# Refining a minibinder against a Bryopsida BAG domain-containing protein

The target is a BAG domain-containing protein from Bryopsida, or possibly one domain of it: MSGRNSALEAPASTVLAATIIQAHWRGSVLRRTSPLEKLQIIHQVRQDLKDHIQVLADAAQFEKLCADPKERLRWSECAMTLLLRLDSIQGAHAYVRDVRKVTSKEVIAFQEIIDSTAKDASSDVIRRALKSTLTMFRNMDHILER

The starting design is a 63-residue minibinder: MRFRALLEVWREILEIIKKRSSSEETREKIEELLDLLEEIEKSGDFELIDEVAEEIEEIMKRQ

This is the structural model for those sequences.
Amino acid sequence: MSGRNSALEAPASTVLAATIIQAHWRGSVLRRTSPLEKLQIIHQVRQDLKDHIQVLADAAQFEKLCADPKERLRWSECAMTLLLRLDSIQGAHAYVRDVRKVTSKEVIAFQEIIDSTAKDASSDVIRRALKSTLTMFRNMDHILER
Amino acid sequence: MRFRALLEVWREILEIIKKRSSSEETREKIEELLDLLEEIEKSGDFELIDEVAEEIEEIMKRQ
């Protein structure tokens, strides 16, 4: 039996449909929005990212991530949704582009951590890397709020 | 190499903190942390990541 069909098909198609609708609306709005409003959208993505990391730092949730390839796929799709939200921001302003670029790299680092739990690596090291990464991303938020 | 993307983003965050710092002491401390990240990458001793995060928190408290 392959994994749970609903996890592979239903969550992925639901996320994709929601992402497509949001992308159409967001594209028309973001072309007219101020740099501050674009930074607020990035801030929301950053908050969602930190919330995801916080959930996975819990021991029970982390063990589930390590043991279940469907769980790893689900979280990787959550990360992809964040990247799509960032990619939808159209801005010529250099500062907004720099913040988006750093945020994209943070999401990619999150995906790397998820992928590492599939390998035969020490789970304690990986879970500690998650916790330290949450601290680093909070520090970056503090910088951006200034 | 494990955690390459993670170490790259931590390095980039440290470079931003360094650019925004007005303190020579803070910039020197950040350079030490960047060197430590390089050693972590070479050695694979990722347990030292916690030390980098703690030092950055101390730097940010002083801001």

The site is a helical surface running roughly from target K105 to I143. Binder helix 1 lies along it, forming salt bridges with target K105 and setting L6, W10 and I13 against a largely nonpolar stretch that includes target A109, I113, M136 and M140. Binder helix 3 meets a more polar strip: target R128, S132, T135 and N139.

Each design is compared with its parent, the best design up to that point. Residues numbered up to 63 are the binder's, and higher numbers are the target's. All structures and outcomes here are computed predictions, untested by experiment.

## Design 1: R20Y, A53N, Q63Y

In silico, R20Y, A53N and Q63Y together should sharply lower affinity for the target. On helix 1, R20 lies against target I143 and hydrogen-bonds to its backbone, whereas tyrosine turns to Y95 and D98. On helix 3, N53 keeps alanine's contact with target T135 but loses S132. Terminal Y63 settles against target R146, and L6 leaves I113. The blame cannot be assigned to one substitution, and the starting design remains the parent.

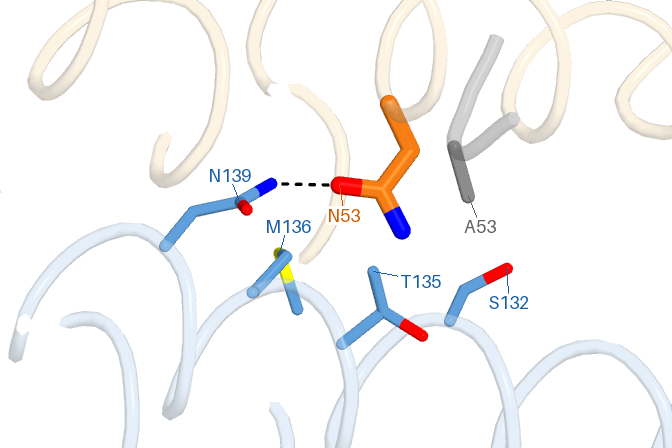
A53N beside target S132, T135, M136 and N139, with the old side chain gray, the new one orange and target residues blue. These views use one predicted model apiece and draw its polar contacts as dashes; the description keeps to bonds found in a majority of the models.

## Design 2: A5V, R20H, F46I

The predicted effect of A5V, R20H and F46I is favorable for binding. Early in helix 1, V5 keeps alanine's backbone hydrogen bond to target E112, and its branched side chain also reaches I108 and A109. H20 gives up the hydrogen bond to target I143 but removes a positive charge near R146. Loop position 46 stays peripheral. Fuller packing and less repulsion could both contribute. This design becomes the parent.

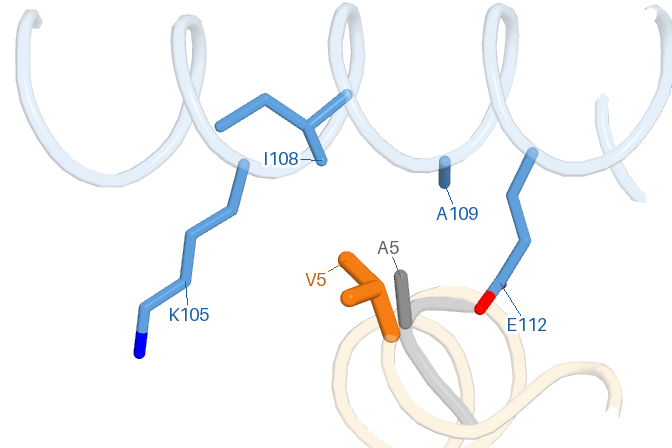
A5V with target K105, I108, A109 and E112.

## Design 3: L6M, E57S, M60S

If L6M, E57S and M60S go ahead, the parent is expected to be the better binder by far. In the parent, L6 nestles among target A109, I113 and T133, while on helix 3, E57 hydrogen-bonds to T135 and M60 rests on T135 and N139. The new design cannot be placed reliably on the target, so the cause is unresolved.

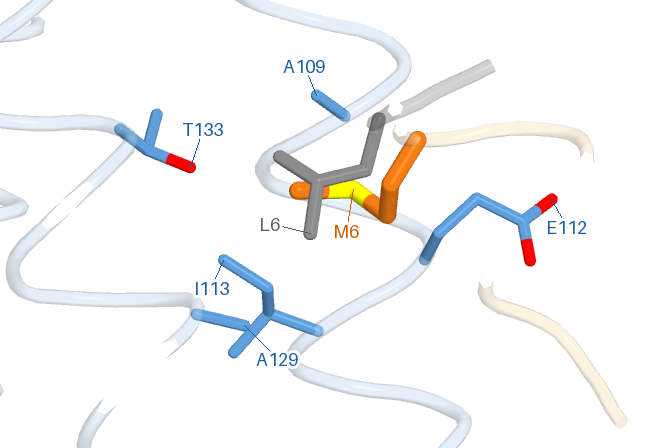
L6M among target A109, E112, I113, A129 and T133.

## Design 4: I46V, M60A

I46V with M60A is flagged in the modelling as probably much looser than the parent. Both shorten nonpolar side chains: I46 only grazes target S122 and V125, while M60 lies against T135 and N139. No dependable bound arrangement emerges to show which change matters, and the pair is dropped.

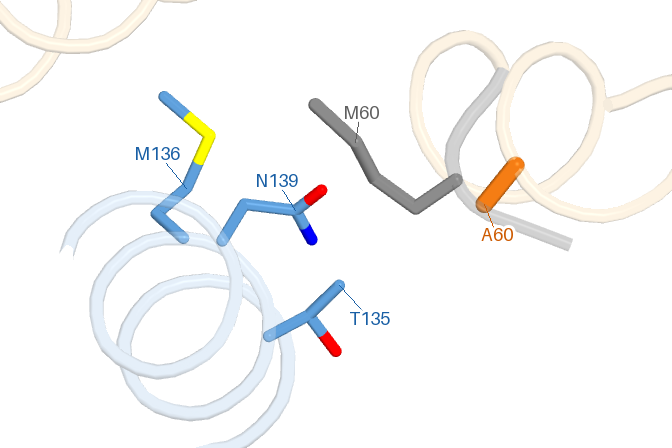
M60A laid onto the parent's pose, near target T135, M136 and N139.

## Design 5: D50A

Given D50A, predicted binding to the target rises. The aspartate on helix 3 forms a salt bridge with target R128, whereas alanine only brushes V125 and R128. A charged group pays a price for shedding water at an interface, and this salt bridge may not repay it. D50A is carried forward into the new parent.

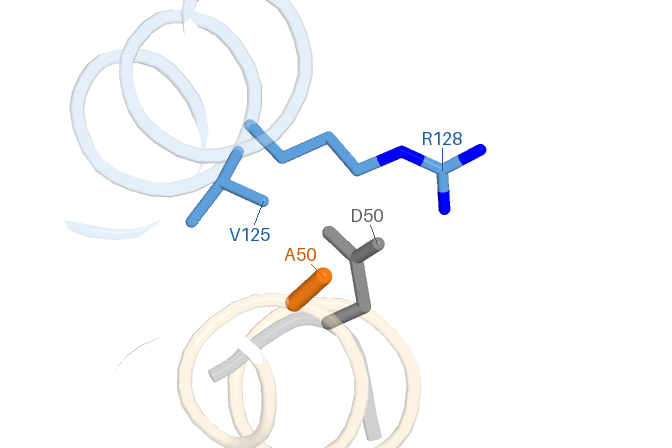
D50A beside target V125 and R128.

## Design 6: I13A, K42R, E47A

In silico, I13A, K42R and E47A should lower affinity. In the middle of helix 1, I13 spans target M136 and M140, but alanine reaches only M136. Position 42 on helix 2 makes no lasting contact either way, and loop position 47 loses a faint touch on target S122 and V125. Lost nonpolar packing at 13 is the likeliest cause, though it is not isolated. The parent stays.

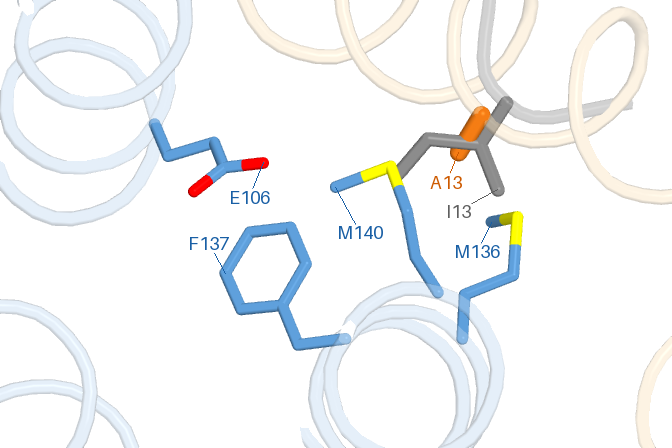
I13A with target E106, M136, F137 and M140.

## Design 7: M60A

The computed effect of M60A alone is neutral for binding. Methionine lies against target T135 and N139, while alanine scarcely reaches T135, and binder I17 picks up M136. The long side chain therefore seems dispensable in this parent, which is retained unchanged.

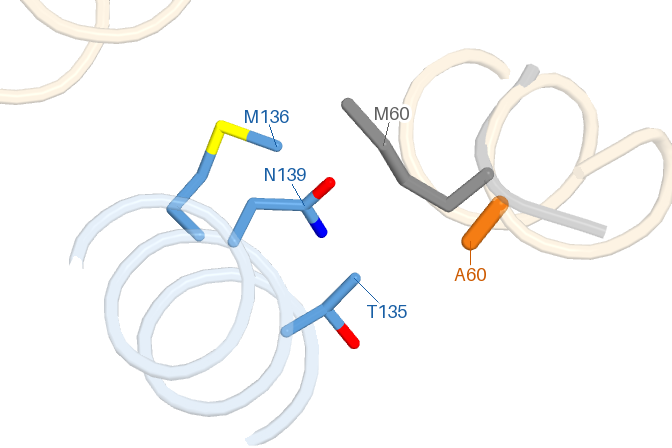
M60A beside target T135, M136 and N139.

## Design 8: I16P, I46F, E57R

With I16P, I46F and E57R in place, the parent is predicted to remain much the better binder. P16 loses isoleucine's packing with target M140 and I143, F46 has no steady contact, and R57 loses glutamate's hydrogen bonds to S132 and T135. Binder W10 also lets go of target A129, S132 and T133. Proline lacks the backbone NH that a helix needs, so it may distort helix 1, although the other substitutions could share the blame.

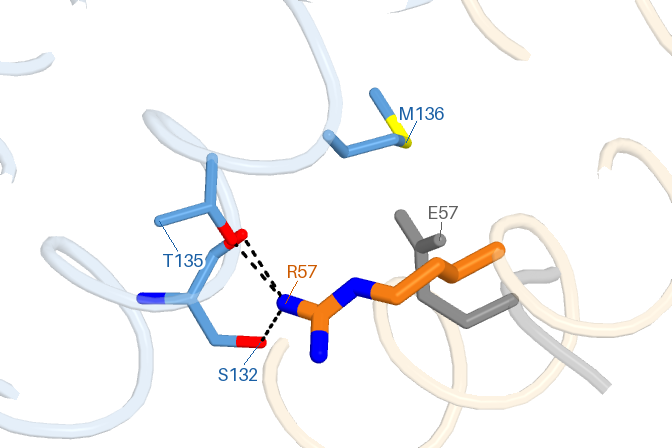
E57R near target S132, T135 and M136, with the parent laid onto the new pose.

## Design 9: A50G

A50G is modelled as probably indistinguishable from the parent in binding. Glycine, like alanine, only skims target V125 and R128. Binder E54 gains a salt bridge with R128, while W10 loses S132. This suggests that the earlier gain at position 50 owes more to removing aspartate than to alanine's methyl group. The parent keeps A50.

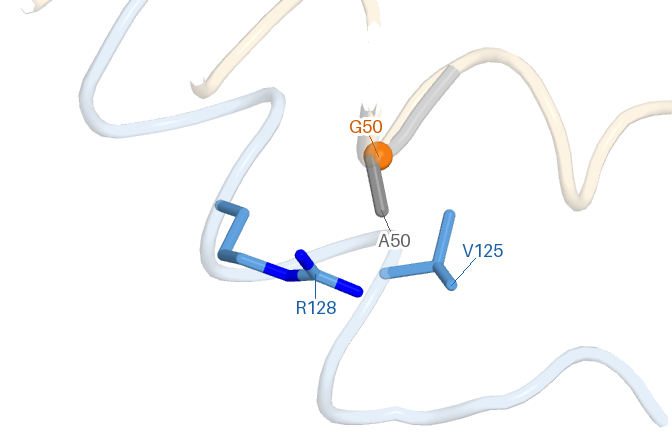
A50G beside target V125 and R128.

## Design 10: I49E

Given I49E, predicted binding drops steeply. I49 on helix 3 rests against target V125, and with glutamate there the binder has no trustworthy placement. A reasonable inference is that a charge is poorly tolerated against this nonpolar side chain, or that it unsettles the binder's own fold. I49 stays.

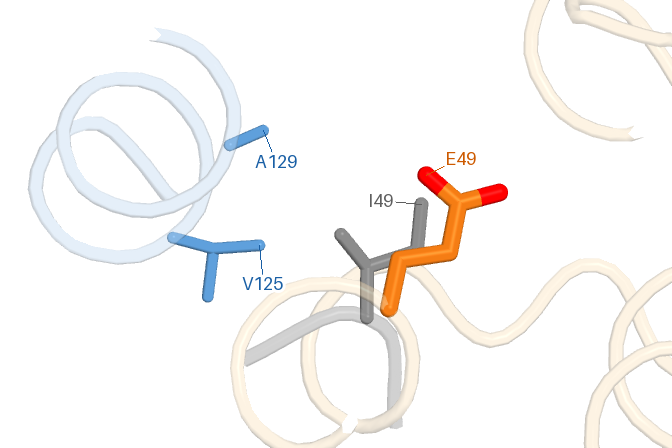
I49E laid onto the parent's pose, near target V125 and A129.

## Design 11: A53L, M60A

In silico, A53L with M60A should greatly lower affinity. A53 contacts target R128 and makes a backbone hydrogen bond to S132. Leucine lies against A129 and S132 without that bond, and A60 just grazes N139. Binder I49 and I56 lose target V125 and S132 respectively, suggesting that helix 3 shifts. Since M60A alone is neutral in this parent, the leucine is implicated. Neither is kept.

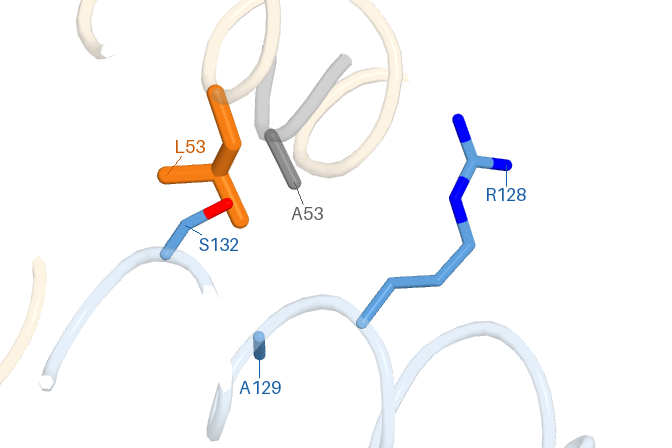
A53L with target R128, A129 and S132.

## Design 12: I16R, E25R

For I16R and E25R, the predicted effect on binding is neutral. R16 preserves isoleucine's contacts with target M140 and I143, presumably through its hydrocarbon stem, and adds a salt bridge with D98. Position 25 on helix 2 makes no steady contact before or after. The new ion pair brings no evident net benefit, and the parent stands.

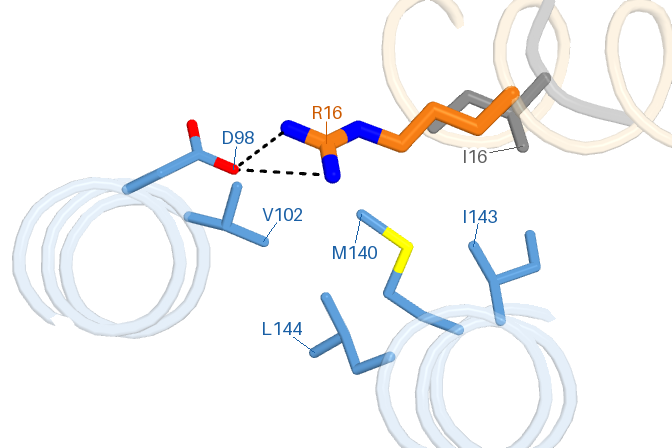
I16R among target D98, V102, M140, I143 and L144.

## Design 13: F3G, I46N, M60L

If F3G, I46N and M60L are made, the parent is expected to bind far better. Glycine removes the ring that F3, in the opening loop, sets against target I113 and S116. The other substitutions alter a marginal contact with V125 and the packing at T135 and N139. Losing the ring is a plausible cause, but the modelled complex is too uncertain to tell.

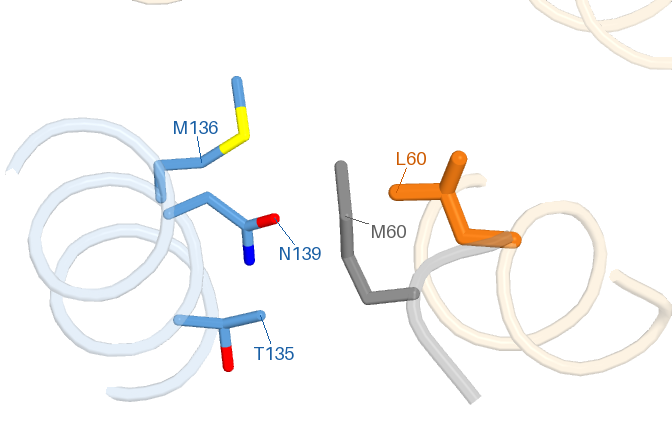
M60L laid onto the parent's pose, near target T135, M136 and N139.

## Design 14: E47F

The prediction flags E47F as probably far looser than the parent. The loop glutamate hardly meets target S122 and V125, whereas phenylalanine presses against both, and binder V9 gains F137. These contacts do not explain the result, a reminder that added packing need not improve a design. E47 stays.

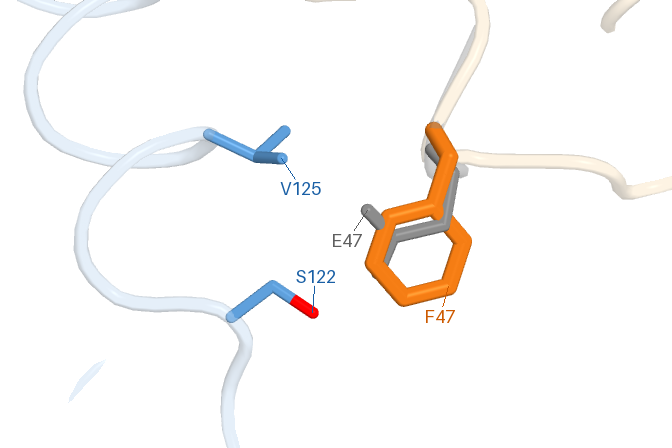
E47F beside target S122 and V125.

## Design 15: E57A, M60A

Given E57A and M60A, computed binding rises. A57 replaces glutamate's hydrogen bonds to target S132 and T135 with simple packing against them, and A60 only brushes M136 and N139. Because M60A alone is neutral in the same parent, the gain points to E57A, by itself or in combination. Small side chains may let helix 3 settle without burying a charge. Both enter the new parent.

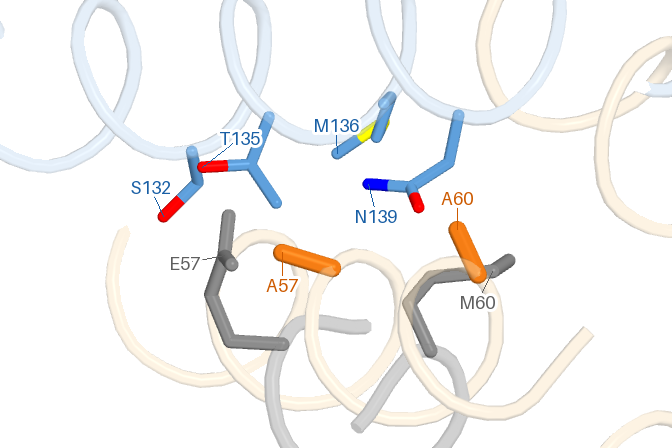
E57A and M60A near target S132, T135, M136 and N139, with the earlier binder laid onto the new pose.

## Design 16: A53L

In silico, A53L alone should lower affinity substantially. Alanine sits lightly by target A129, S132 and M136, while leucine bears on A129. Binder W10 moves off A129 toward S132 and T133, and I17 loses M140. In this background, the larger side chain may compete with the tryptophan for room. The parent keeps A53.

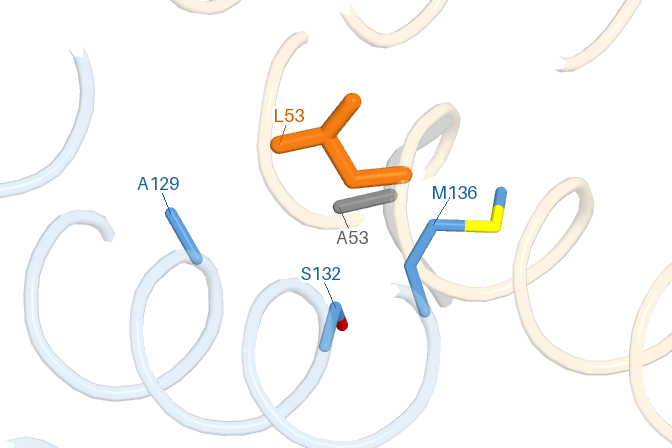
A53L with target A129, S132 and M136.

## Design 17: E51R, A60L

The expected effect of E51R with A60L is unfavorable for binding. Position 51 on helix 3 stays at the fringe of target R128, now with a like charge. L60 makes fuller contact with target M136 and N139, but V9 and I13 lose F137, and I17 loses M140. Either repulsion or a disturbed helix 1 could be responsible, and neither substitution is kept.

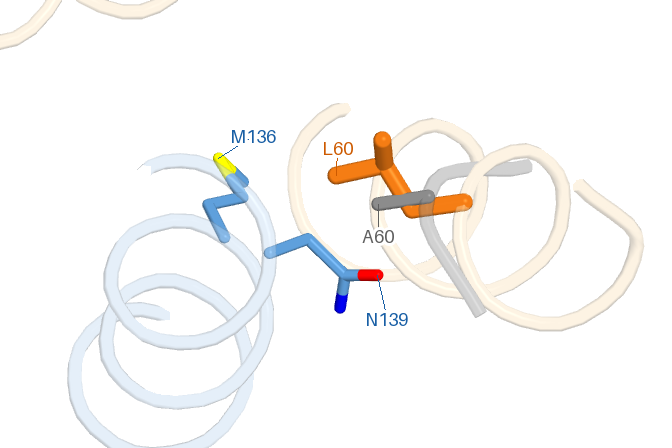
A60L beside target M136 and N139.

## Design 18: I17L, S21T, A53L

If I17L, S21T and A53L go ahead, the parent is predicted to be the far stronger binder. L17 loses isoleucine's contact with target M140, and loop position 21 remains unengaged. L53 again leans on target A129, while W10 loses both that residue and its hydrogen bond to T133. This fits crowding near the tryptophan, though I17L may add to the cost.

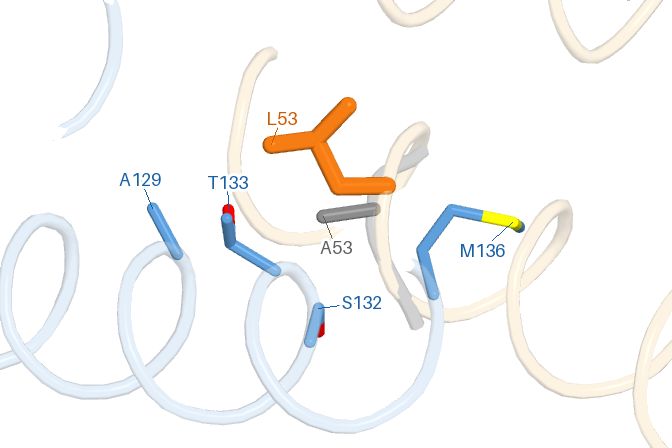
A53L among target A129, S132, T133 and M136.

## Design 19: A53L, Q63L

A53L with Q63L is modelled as probably indistinguishable from the parent in binding. Here L53 only grazes target S132 and stays off A129, and the terminal residue trades contact with I143 for a light touch on R146. Binder F3 leaves target E112, I113 and S116 for A129. A different seating may accommodate the leucine, but the contacts do not show how Q63L would allow it. The parent stays.

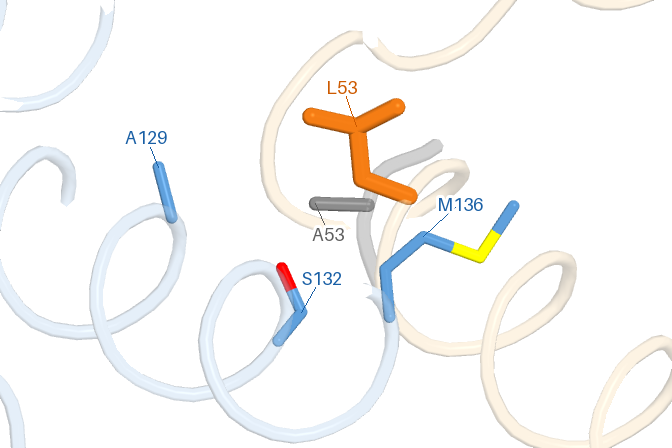
A53L near target A129, S132 and M136.

## The final design

The best overall is design 15, which carries A5V, R20H, F46I, D50A, E57A and M60A. It is predicted to bind far better than the starting design, and its interface is modelled with confidence.

Final sequence: MRFRVLLEVWREILEIIKKHSSSEETREKIEELLDLLEEIEKSGDIELIAEVAEEIAEIAKRQ

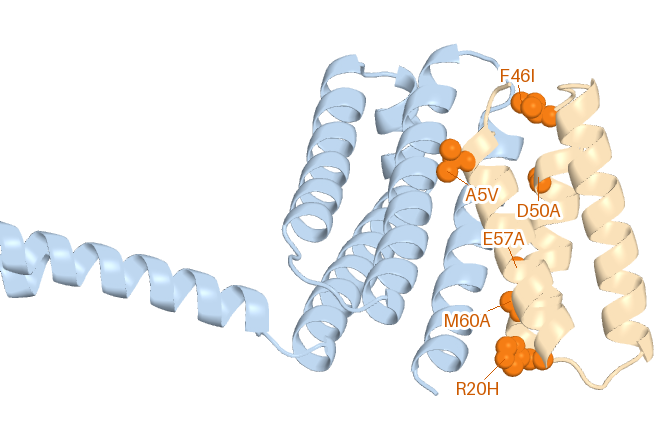
The final complex, with the target pale blue, the binder pale orange and side chains that differ from the start as orange spheres.

## What this target wants from a binder

The predictions favor a nonpolar face on helix 1. V5 and L6 cover target I108, A109 and I113, with aromatic F3 alongside, while V9, I13, I16 and I17 cover the patch at target M136, F137 and M140. W10 lies against target A129 and M136 and hydrogen-bonds to T133. Acidic E8 and E12 pair with target K105, and the backbone of positions 4 to 6 hydrogen-bonds to E112. Several of these residues are never varied, so their roles rest on modelled contacts alone.

On helix 3, the predictions favor small, uncharged side chains at 50, 53 and 57, facing the stretch from target V125 to T135. Alanine suffices at 60, and E54 supplies the salt bridge to target R128.

They disfavor glutamate at 49, phenylalanine at 47 and, in most backgrounds tried, a larger residue at 53. On the weaker evidence of combined substitutions, they also argue against trimming F3 or I13 and against placing proline in helix 1.